How does a nanobody grip a surface that mixes aromatic and aliphatic side chains with polar backbone groups? Burying the former is rewarding, but burying the latter is costly unless they find hydrogen-bond partners. The target here is a Cro/CI family transcriptional regulator from Chromobacteriaceae, possibly a single domain of it. All structures and effects described are computed, and none comes from experiment.

Target sequence: MDDKDIIENLGGVKRVSTVCGISPSAVSQWKASNSIPRGWKMFFLAAFPAECGLPAAPDFRSGLTITPPTHAPTT

Starting nanobody: QVQLVETGGGLVQPGGSLRLSCAASGFGFNGWIMGWARQVPGKGLEWVSYITKNGLTGYQDSVKGRFTISRDNAKSTVYLQMNSLKPEDTAVYYCATVADDYSYYDSSFSWGQGTQVTVSS

Structure prediction before any mutation:
């Protein structure tokens, strides 16, 4: 699932900006670049796993990296 | 490196209350979001509550009205007041934060080691 699709699943630029307490222009740039900053993406994966295409939030104890969704191909 | 330390967990009877605290420290910390997640043994991770730097809050439906999140930005600390506790609230509670890194162009996400909350007769 692309990062821009996650933003749409969360309810679009306006709703994501409201939930996060950040500017709509920042979220719009994430969508245009298809790239959510790493810290924000980790929050979305933890708080809204269904919108990120996950059945449940990842296990934090496996190194505090969300391995399946944050272990994006290094390529 | 951002570090998070949770305290306040313990054993409590159903209907009881606990207050969790999470102190954040580290280089570059600004705490855009601070929040709590929990992991029930044998189940996946479940987000509980978050609070933004501007004071916006969110709660999982199962805890609304019973849990209250707050933060003290001057102390880089977030609190979770848990009232009317139920056995299904038994879990390891983890503090988490989203903060800027040095690059200006990215953010970091950090978790603490967790604190055990047990609600049992």
């Amino acid at each position: 699932m692309d990062d821009k699709d996650i933003i749409e699943n969360l309810g679009g630029v306006k709703r994501v900006s409201t939930v996060c307490g950040i500017s709509p222009s920042a979220v719009s740039q994430w969508k245009a670049s298809n790239s959510i900053p790493r810290g924000w993406k980790m929050f979305f994966l933890a708080a809204f796993p269904a919108e990120c295409g996950l059945p449940a939030a990842p296990d934090f104890r496996s190194g505090l990296t969300i391995t399946p969704p944050t272990h994006a191909p290094t390529t | 490196q951002v570090q998070l330390v949770e305290t306040g967990g313990g054993l409590v009877q159903p209907g009881g209350s606990l207050r969790l605290s999470c102190a954040a420290s580290g280089f570059g910390f600004n705490g855009w979001i601070m929040g709590w997640a929990r992991q029930v043994p044998g189940k996946g991770l479940e987000w509980v509550s978050y609070i933004t730097k501007n004071g916006l809050t969110g709660y999982q439906d199962s805890v609304k009205g019973r849990f209250t999140i707050s933060r003290d930005n001057a102390k880089s600390t977030v609190y979770l007041q848990m009232n009317s506790l139920k056995p299904e609230d038994t879990a390891v509670y983890y503090c988490a934060t989203v903060a800027d890194d040095y690059s200006y162009y990215d953010s970091s996400f950090s978790w603490g080691q967790g604190t055990q909350v047990t609600v049992s007769s």

Numbering runs sequentially along each chain and follows no antibody scheme. Every replacement is in the nanobody, and each candidate is compared with its parent, the best design so far.

## Candidate 1

What follows from alanine in place of Ile33, valine in place of Ser107 and leucine in place of Phe109? Predicted binding is greatly reduced, and no reliable pose emerges. In the parent, Ile33 rests on target Trp40 and Phe43, Phe109 covers target Gly39, Met42 and Phe43, and Ser107 hydrogen-bonds to the target backbone. Smaller hydrophobic groups and a missing hydroxyl could all contribute.

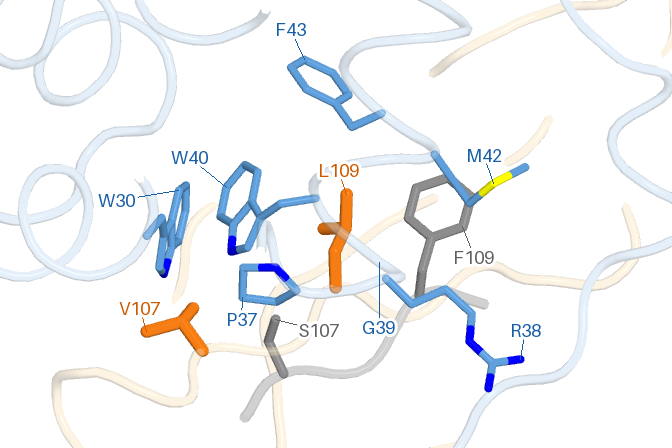
Leucine at 109 and valine at 107 near target Gly39, Met42 and Phe43, with old side chains gray, new ones orange and target residues blue. These views use one predicted model apiece and draw its polar contacts as dashes; the text goes by what most predictions agree on, which may be fewer bonds.

## Candidate 2

How do arginine in place of Ile33, aspartate in place of Asn54 and tyrosine in place of Asp106 fare? They are computed to be strongly unfavorable, leaving the pose uncertain. Arginine would bring charge to an aromatic patch, while the other replacements may disturb hydrogen bonds to the backbone of target Gly21 and Arg38.

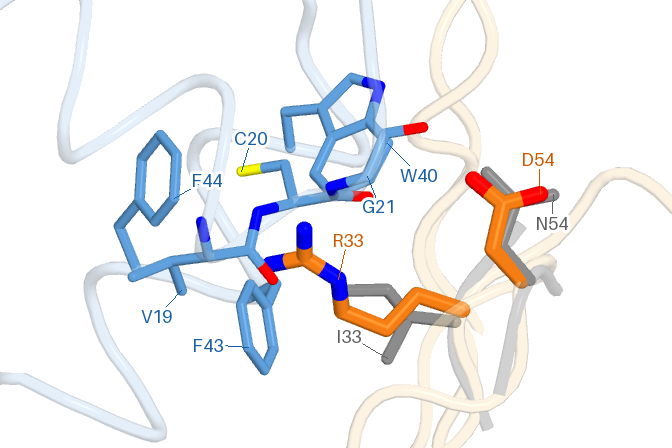
Arginine at 33 and aspartate at 54, overlaid on the parent's pose near target Gly21, Trp40 and Phe43.

## Candidate 3

What about valine in place of Leu56 and isoleucine in place of Val98? The candidate is predicted to bind far more weakly, with no dependable pose. Leu56 only grazes the target, whereas Val98 sits against target Gly39, Trp40 and Phe43, where an extra carbon may not fit.

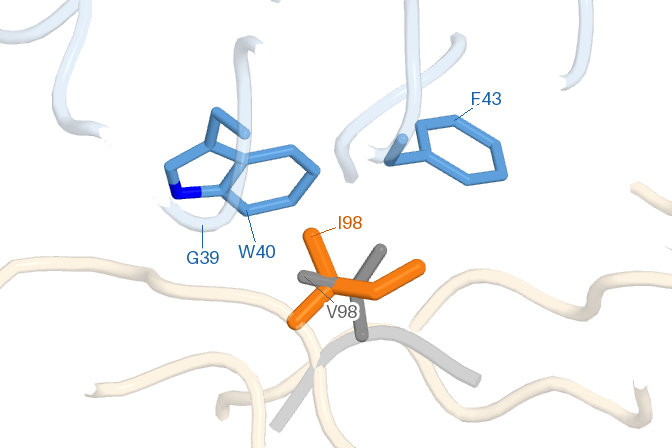
Isoleucine at 98 beside target Gly39, Trp40 and Phe43.

## Candidate 4

What happens with phenylalanine in place of Asn54 and valine in place of Leu56? Predicted binding is reduced, and the pose is unresolved. Phenylalanine cannot reproduce asparagine's hydrogen bond to the backbone of target Gly21, though valine at 56, shared with the previous candidate, may also matter.

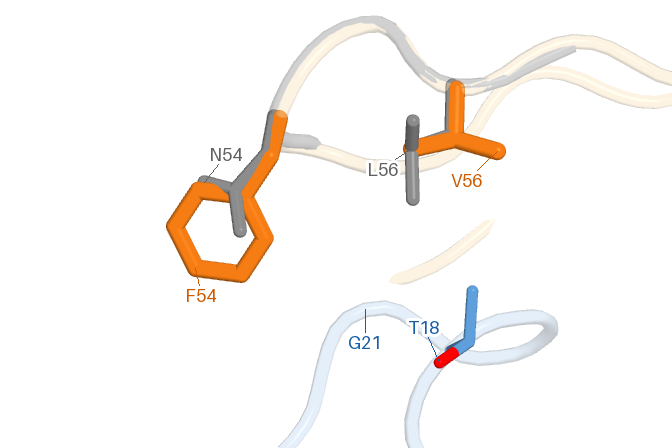
Phenylalanine at 54 and valine at 56, overlaid on the parent's pose near target Thr18 and Gly21.

## Candidate 5

What is the effect of methionine in place of Ile33 and asparagine in place of Asp101? The pair is predicted to weaken binding and yields no trustworthy pose. Asp101 has no lasting target contact, so suspicion falls on flexible methionine, which may fit target Trp40 and Phe43 less snugly than a branched chain.

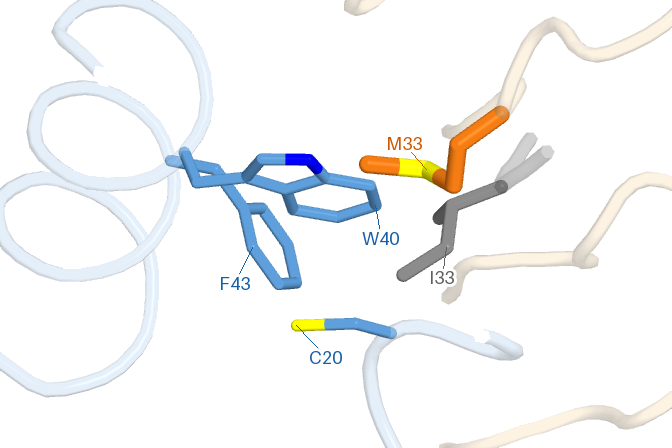
Methionine at 33 near target Cys20, Trp40 and Phe43.

## Candidate 6

How does the complex respond to histidine in place of Tyr50 and lysine in place of Leu56? These are predicted to destabilize it severely, and the nanobody cannot be placed confidently. Tyr50 lies against target Val19, Phe43 and Phe48, a hydrophobic cluster that a smaller, more polar ring probably covers poorly.

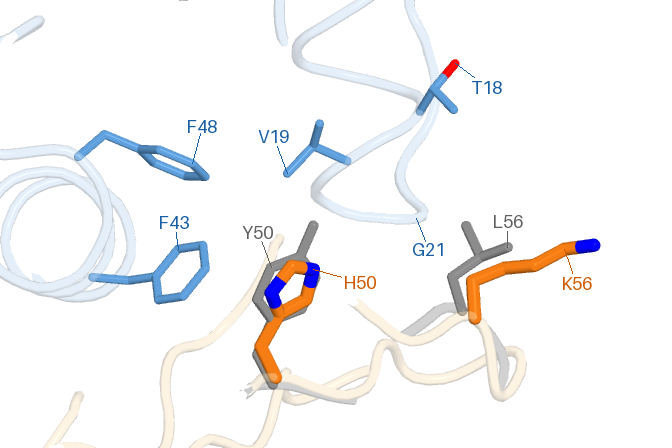
Histidine at 50 and lysine at 56, overlaid on the parent's pose near target Thr18, Val19, Phe43 and Phe48.

## Candidate 7

And aspartate in place of Ile33, with tryptophan in place of Tyr50? Predicted binding is sharply reduced, without a credible pose. Both parent residues touch target Phe43. A carboxylate there would be costly to bury, and the larger indole may crowd the site.

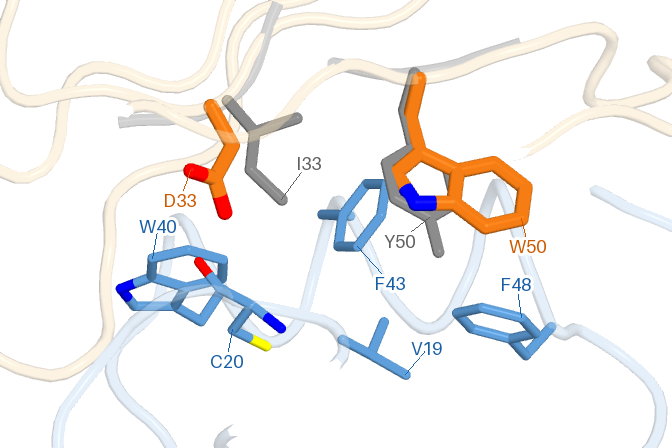
Aspartate at 33 and tryptophan at 50, overlaid on the parent's pose near target Val19, Trp40 and Phe43.

## Candidate 8

What comes of glutamine in place of Ile33 and tyrosine in place of Phe109? The combination is computed to be highly unfavorable, and its pose is undetermined. Each replacement adds a polar group where the parent meets target Phe43 with hydrocarbon, possibly leaving that group without a partner.

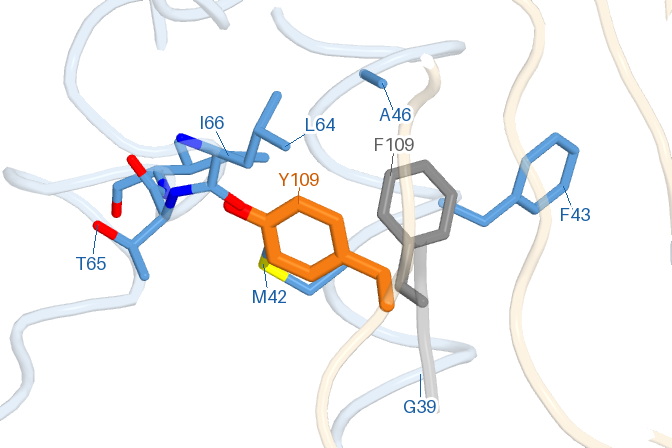
Tyrosine at 109, overlaid on the parent's pose near target Gly39, Met42 and Phe43.

## Candidate 9

What do leucine in place of Ile33, asparagine in place of Thr52 and arginine in place of Lys53 do? They are predicted to strengthen binding, and this candidate becomes the parent. The pose shifts, with Leu33 preserving the contacts to target Trp40 and Phe43. Where threonine merely brushed the surface, Asn52 hydrogen-bonds to the backbone of target Thr18 and Val19 and nestles against target Cys20 and Gly21. This is the likeliest gain, since Arg53 makes no steady contact.

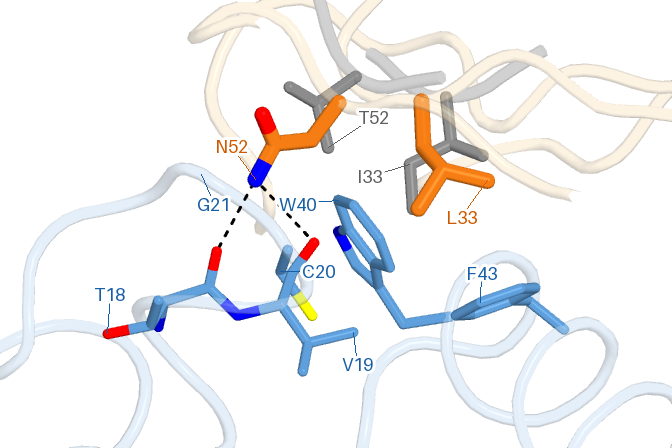
Asparagine at 52 and leucine at 33 near target Thr18, Val19, Trp40 and Phe43.

## Candidate 10

How do tyrosine in place of Leu56 and serine in place of Asp100 compare? Predicted binding is improved, and both are carried forward. Two glancing contacts become substantial: Tyr56 lies on target Thr18 and Val19, while Ser100 touches and hydrogen-bonds to target Trp40. The pose also moves, bringing nanobody Tyr104 to target Ile22, Ala26 and Trp30, so the benefit may be spread widely.

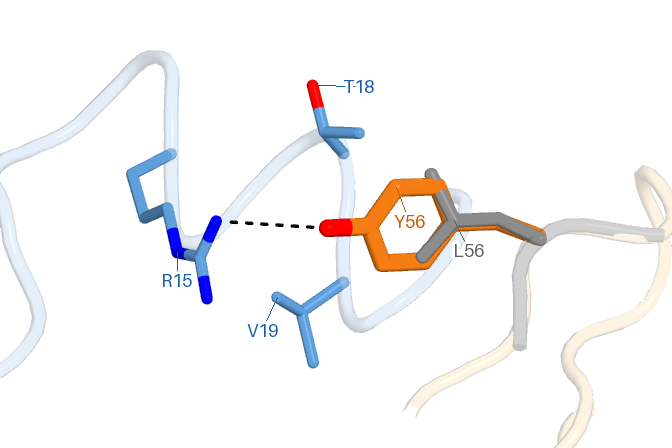
Tyrosine at 56 beside target Arg15, Thr18 and Val19.

## Candidate 11

What results from valine in place of Asn52, phenylalanine in place of Tyr105 and phenylalanine in place of Ser107? The candidate is predicted to bind much more weakly and has no reliable pose. All three remove polar groups from hydrogen-bonding residues: Asn52 and Ser107 engage the target backbone, and Tyr105 engages target Gln29.

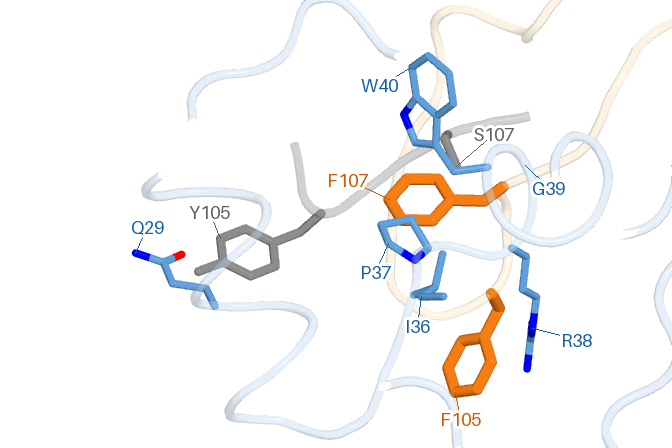
Phenylalanines at 105 and 107, overlaid on the parent's pose near target Gln29, Gly39 and Trp40.

## Candidate 12

What about leucine in place of Tyr50, tryptophan in place of Tyr105 and leucine in place of Ser107? They are predicted to destabilize the complex greatly, leaving its arrangement unclear. Plausible costs include losing the ring against target Phe43 and Phe48, losing the bond to target Gln29, and crowding target Gly39.

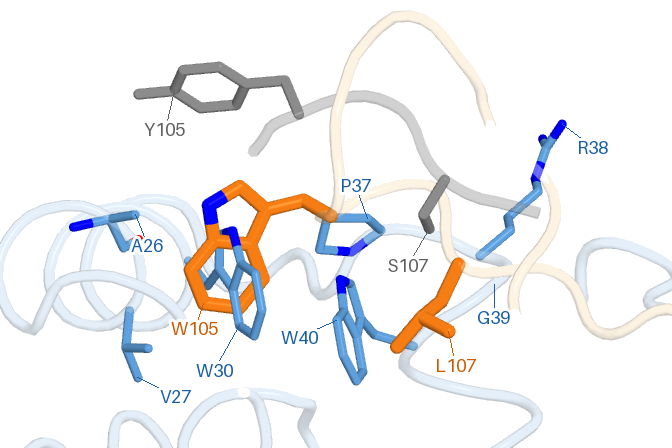
Tryptophan at 105 and leucine at 107, overlaid on the parent's pose near target Trp30, Gly39 and Trp40.

## Candidate 13

How do leucine in place of Ser100, leucine in place of Tyr104 and proline in place of Phe109 fare? Predicted binding is reduced. Leu100 trades the hydrogen bond to target Trp40 for contact with target Ile22, but positions 104 and 109 disengage. As the pose shifts, nanobody Trp32 loses its bonds to the backbone of target Cys20 and Gly21. Minor gains elsewhere apparently cannot compensate.

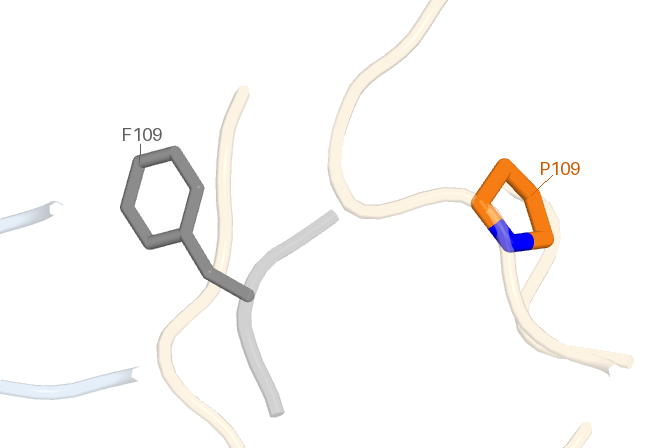
Proline at 109, with the parent overlaid on the new pose and no target residue close enough to draw.

## Candidate 14

What is the effect of phenylalanine in place of Leu33 and arginine in place of Ser107? It is computed to be very unfavorable. Phe33 keeps target Trp40 and Phe43 and adds Cys20, but Arg107 loses serine's backbone bonds to target Gly39 and Trp40. The pose shifts and nanobody Trp32 again loses its hydrogen bonds, suggesting that bulk displaces the binder.

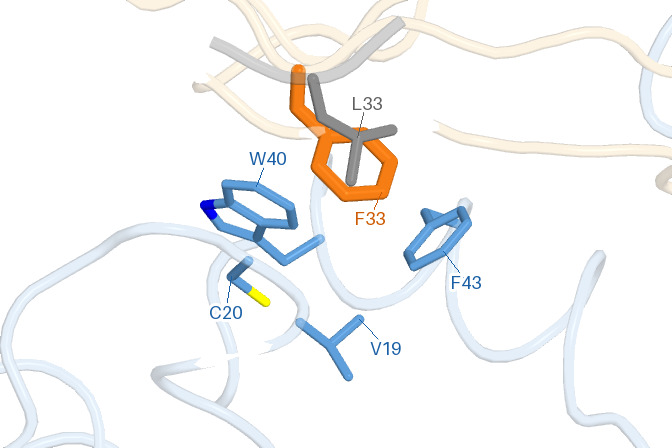
Phenylalanine at 33 among target Val19, Cys20, Trp40 and Phe43.

## Candidate 15

What follows from methionine in place of Asn52 and methionine in place of Tyr56? Predicted binding is heavily reduced, and no pose is convincing. Both parent residues engage target Thr18 and Val19, and methionine offers neither the amide's hydrogen bonds nor the ring's flat face.

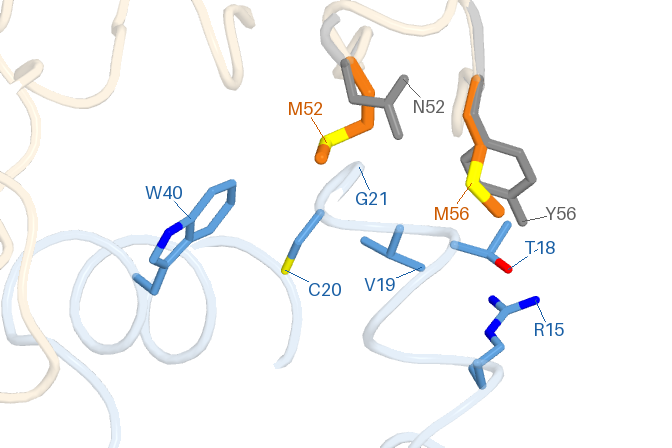
Methionines at 52 and 56, overlaid on the parent's pose near target Thr18, Val19 and Cys20.

## Candidate 16

What happens with asparagine in place of Ser103 and glycine in place of Tyr104? The candidate is predicted to bind more tightly and becomes the parent. Position 104 gives up its packing on target Ile22 and Ala26, and the backbone hydrogen bond to target Trp30 passes to the previously unengaged position 103. Nanobody Tyr105 settles on target Trp30 and Pro37, although Ser107 loses some contact. Glycine's flexibility may let this CDR3 loop seat better.

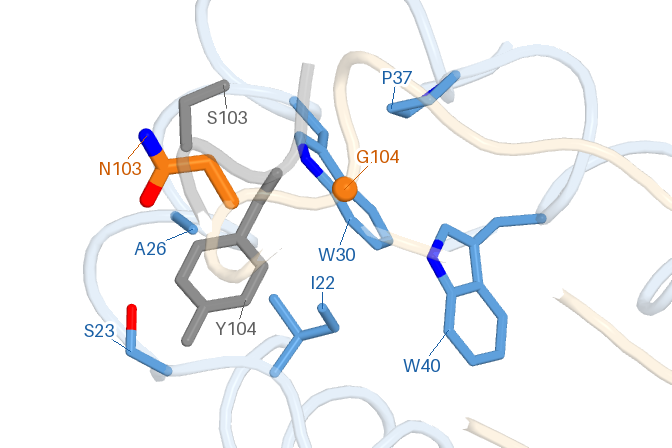
Asparagine at 103 and glycine at 104 near target Ile22, Ala26, Trp30 and Pro37.

## Candidate 17

How do glutamine in place of Asn52 and tyrosine in place of Gly104 perform? They are predicted to weaken binding considerably. The longer amide keeps the backbone bond to target Thr18 but loses the one to Val19. Tyr104 reaches target Trp30, seemingly at the expense of nanobody Asn103 and Tyr105, which both lose their hold on it.

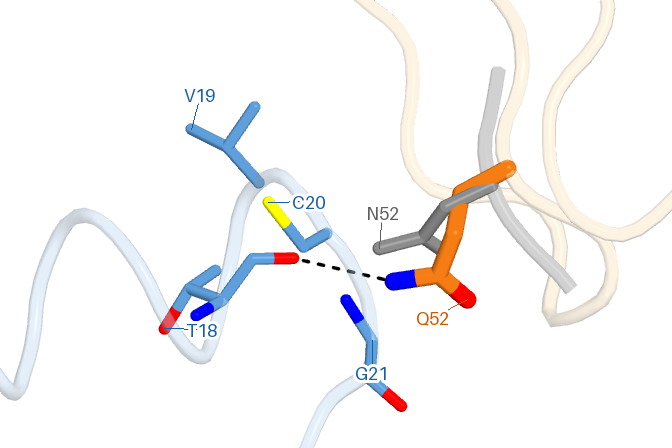
Glutamine at 52 beside target Thr18, Val19, Cys20 and Gly21.

## Candidate 18

And valine in place of Asn52, with arginine in place of Ser100? Predicted binding is drastically reduced, with no settled pose. Valine's side chain cannot hydrogen-bond to the backbone of target Thr18 and Val19, and arginine may be too large for serine's spot against target Trp40.

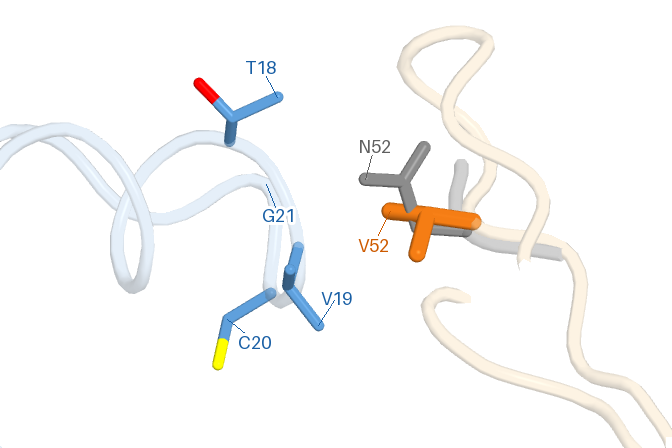
Valine at 52, overlaid on the parent's pose near target Thr18, Val19 and Cys20.

## Candidate 19

What do methionine in place of Ser100 and valine in place of Tyr105 do? They are predicted to destabilize the complex. Met100 touches target Ile22 and Trp40 but forfeits serine's hydrogen bond. Val105 no longer reaches target Trp30 or Pro37, and nanobody Asn103 loses its bond to that tryptophan, suggesting a loosened loop.

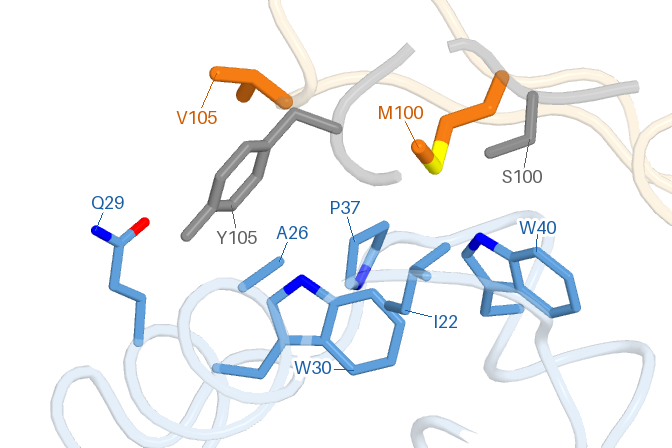
Methionine at 100 and valine at 105 near target Ile22, Trp30, Pro37 and Trp40.

## What the target wants

Candidate 16 is the best overall, with a confidently modelled interface and predicted binding far above that of the start. It carries Leu33, Asn52, Arg53, Tyr56, Ser100, Asn103 and Gly104.

Final nanobody: QVQLVETGGGLVQPGGSLRLSCAASGFGFNGWLMGWARQVPGKGLEWVSYINRNGYTGYQDSVKGRFTISRDNAKSTVYLQMNSLKPEDTAVYYCATVASDYNGYDSSFSWGQGTQVTVSS

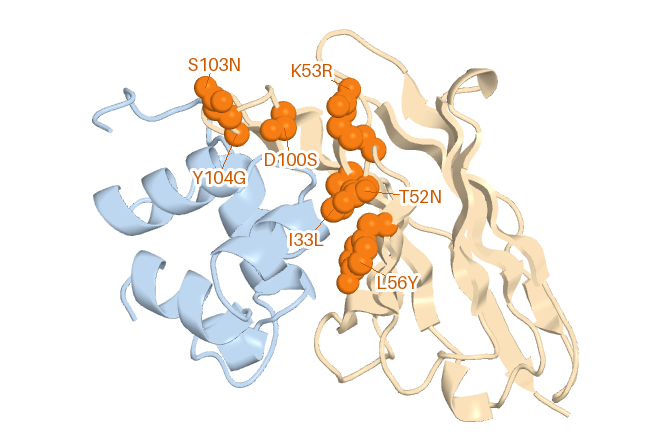
The final complex, with the target pale blue, the nanobody pale orange and side chains that differ from the start as orange spheres.

Because replacements came in groups, individual preferences remain inferences. The predictions favor a closely fitted hydrophobic core around target Trp40 and Phe43: branched aliphatic nanobody residues at 33 and 98, with aromatic Trp32, Trp47, Tyr50 and Phe109. Nanobody Tyr56 extends the coverage to target Thr18 and Val19, and Trp111 to target Phe60.

Around this core they favor compact polar side chains, with nanobody Asn52 bonding to the backbone of target Thr18 and Val19, Ser100 to target Trp40, and Ser107 to the backbone of target Gly39. Glycine at 104 appears to let nanobody Asn103 and Tyr105 engage target Trp30. The predictions argue against putting charge or polar groups in the core, resizing its side chains, or exchanging the small hydrogen-bonding residues for bulky or hydrophobic ones.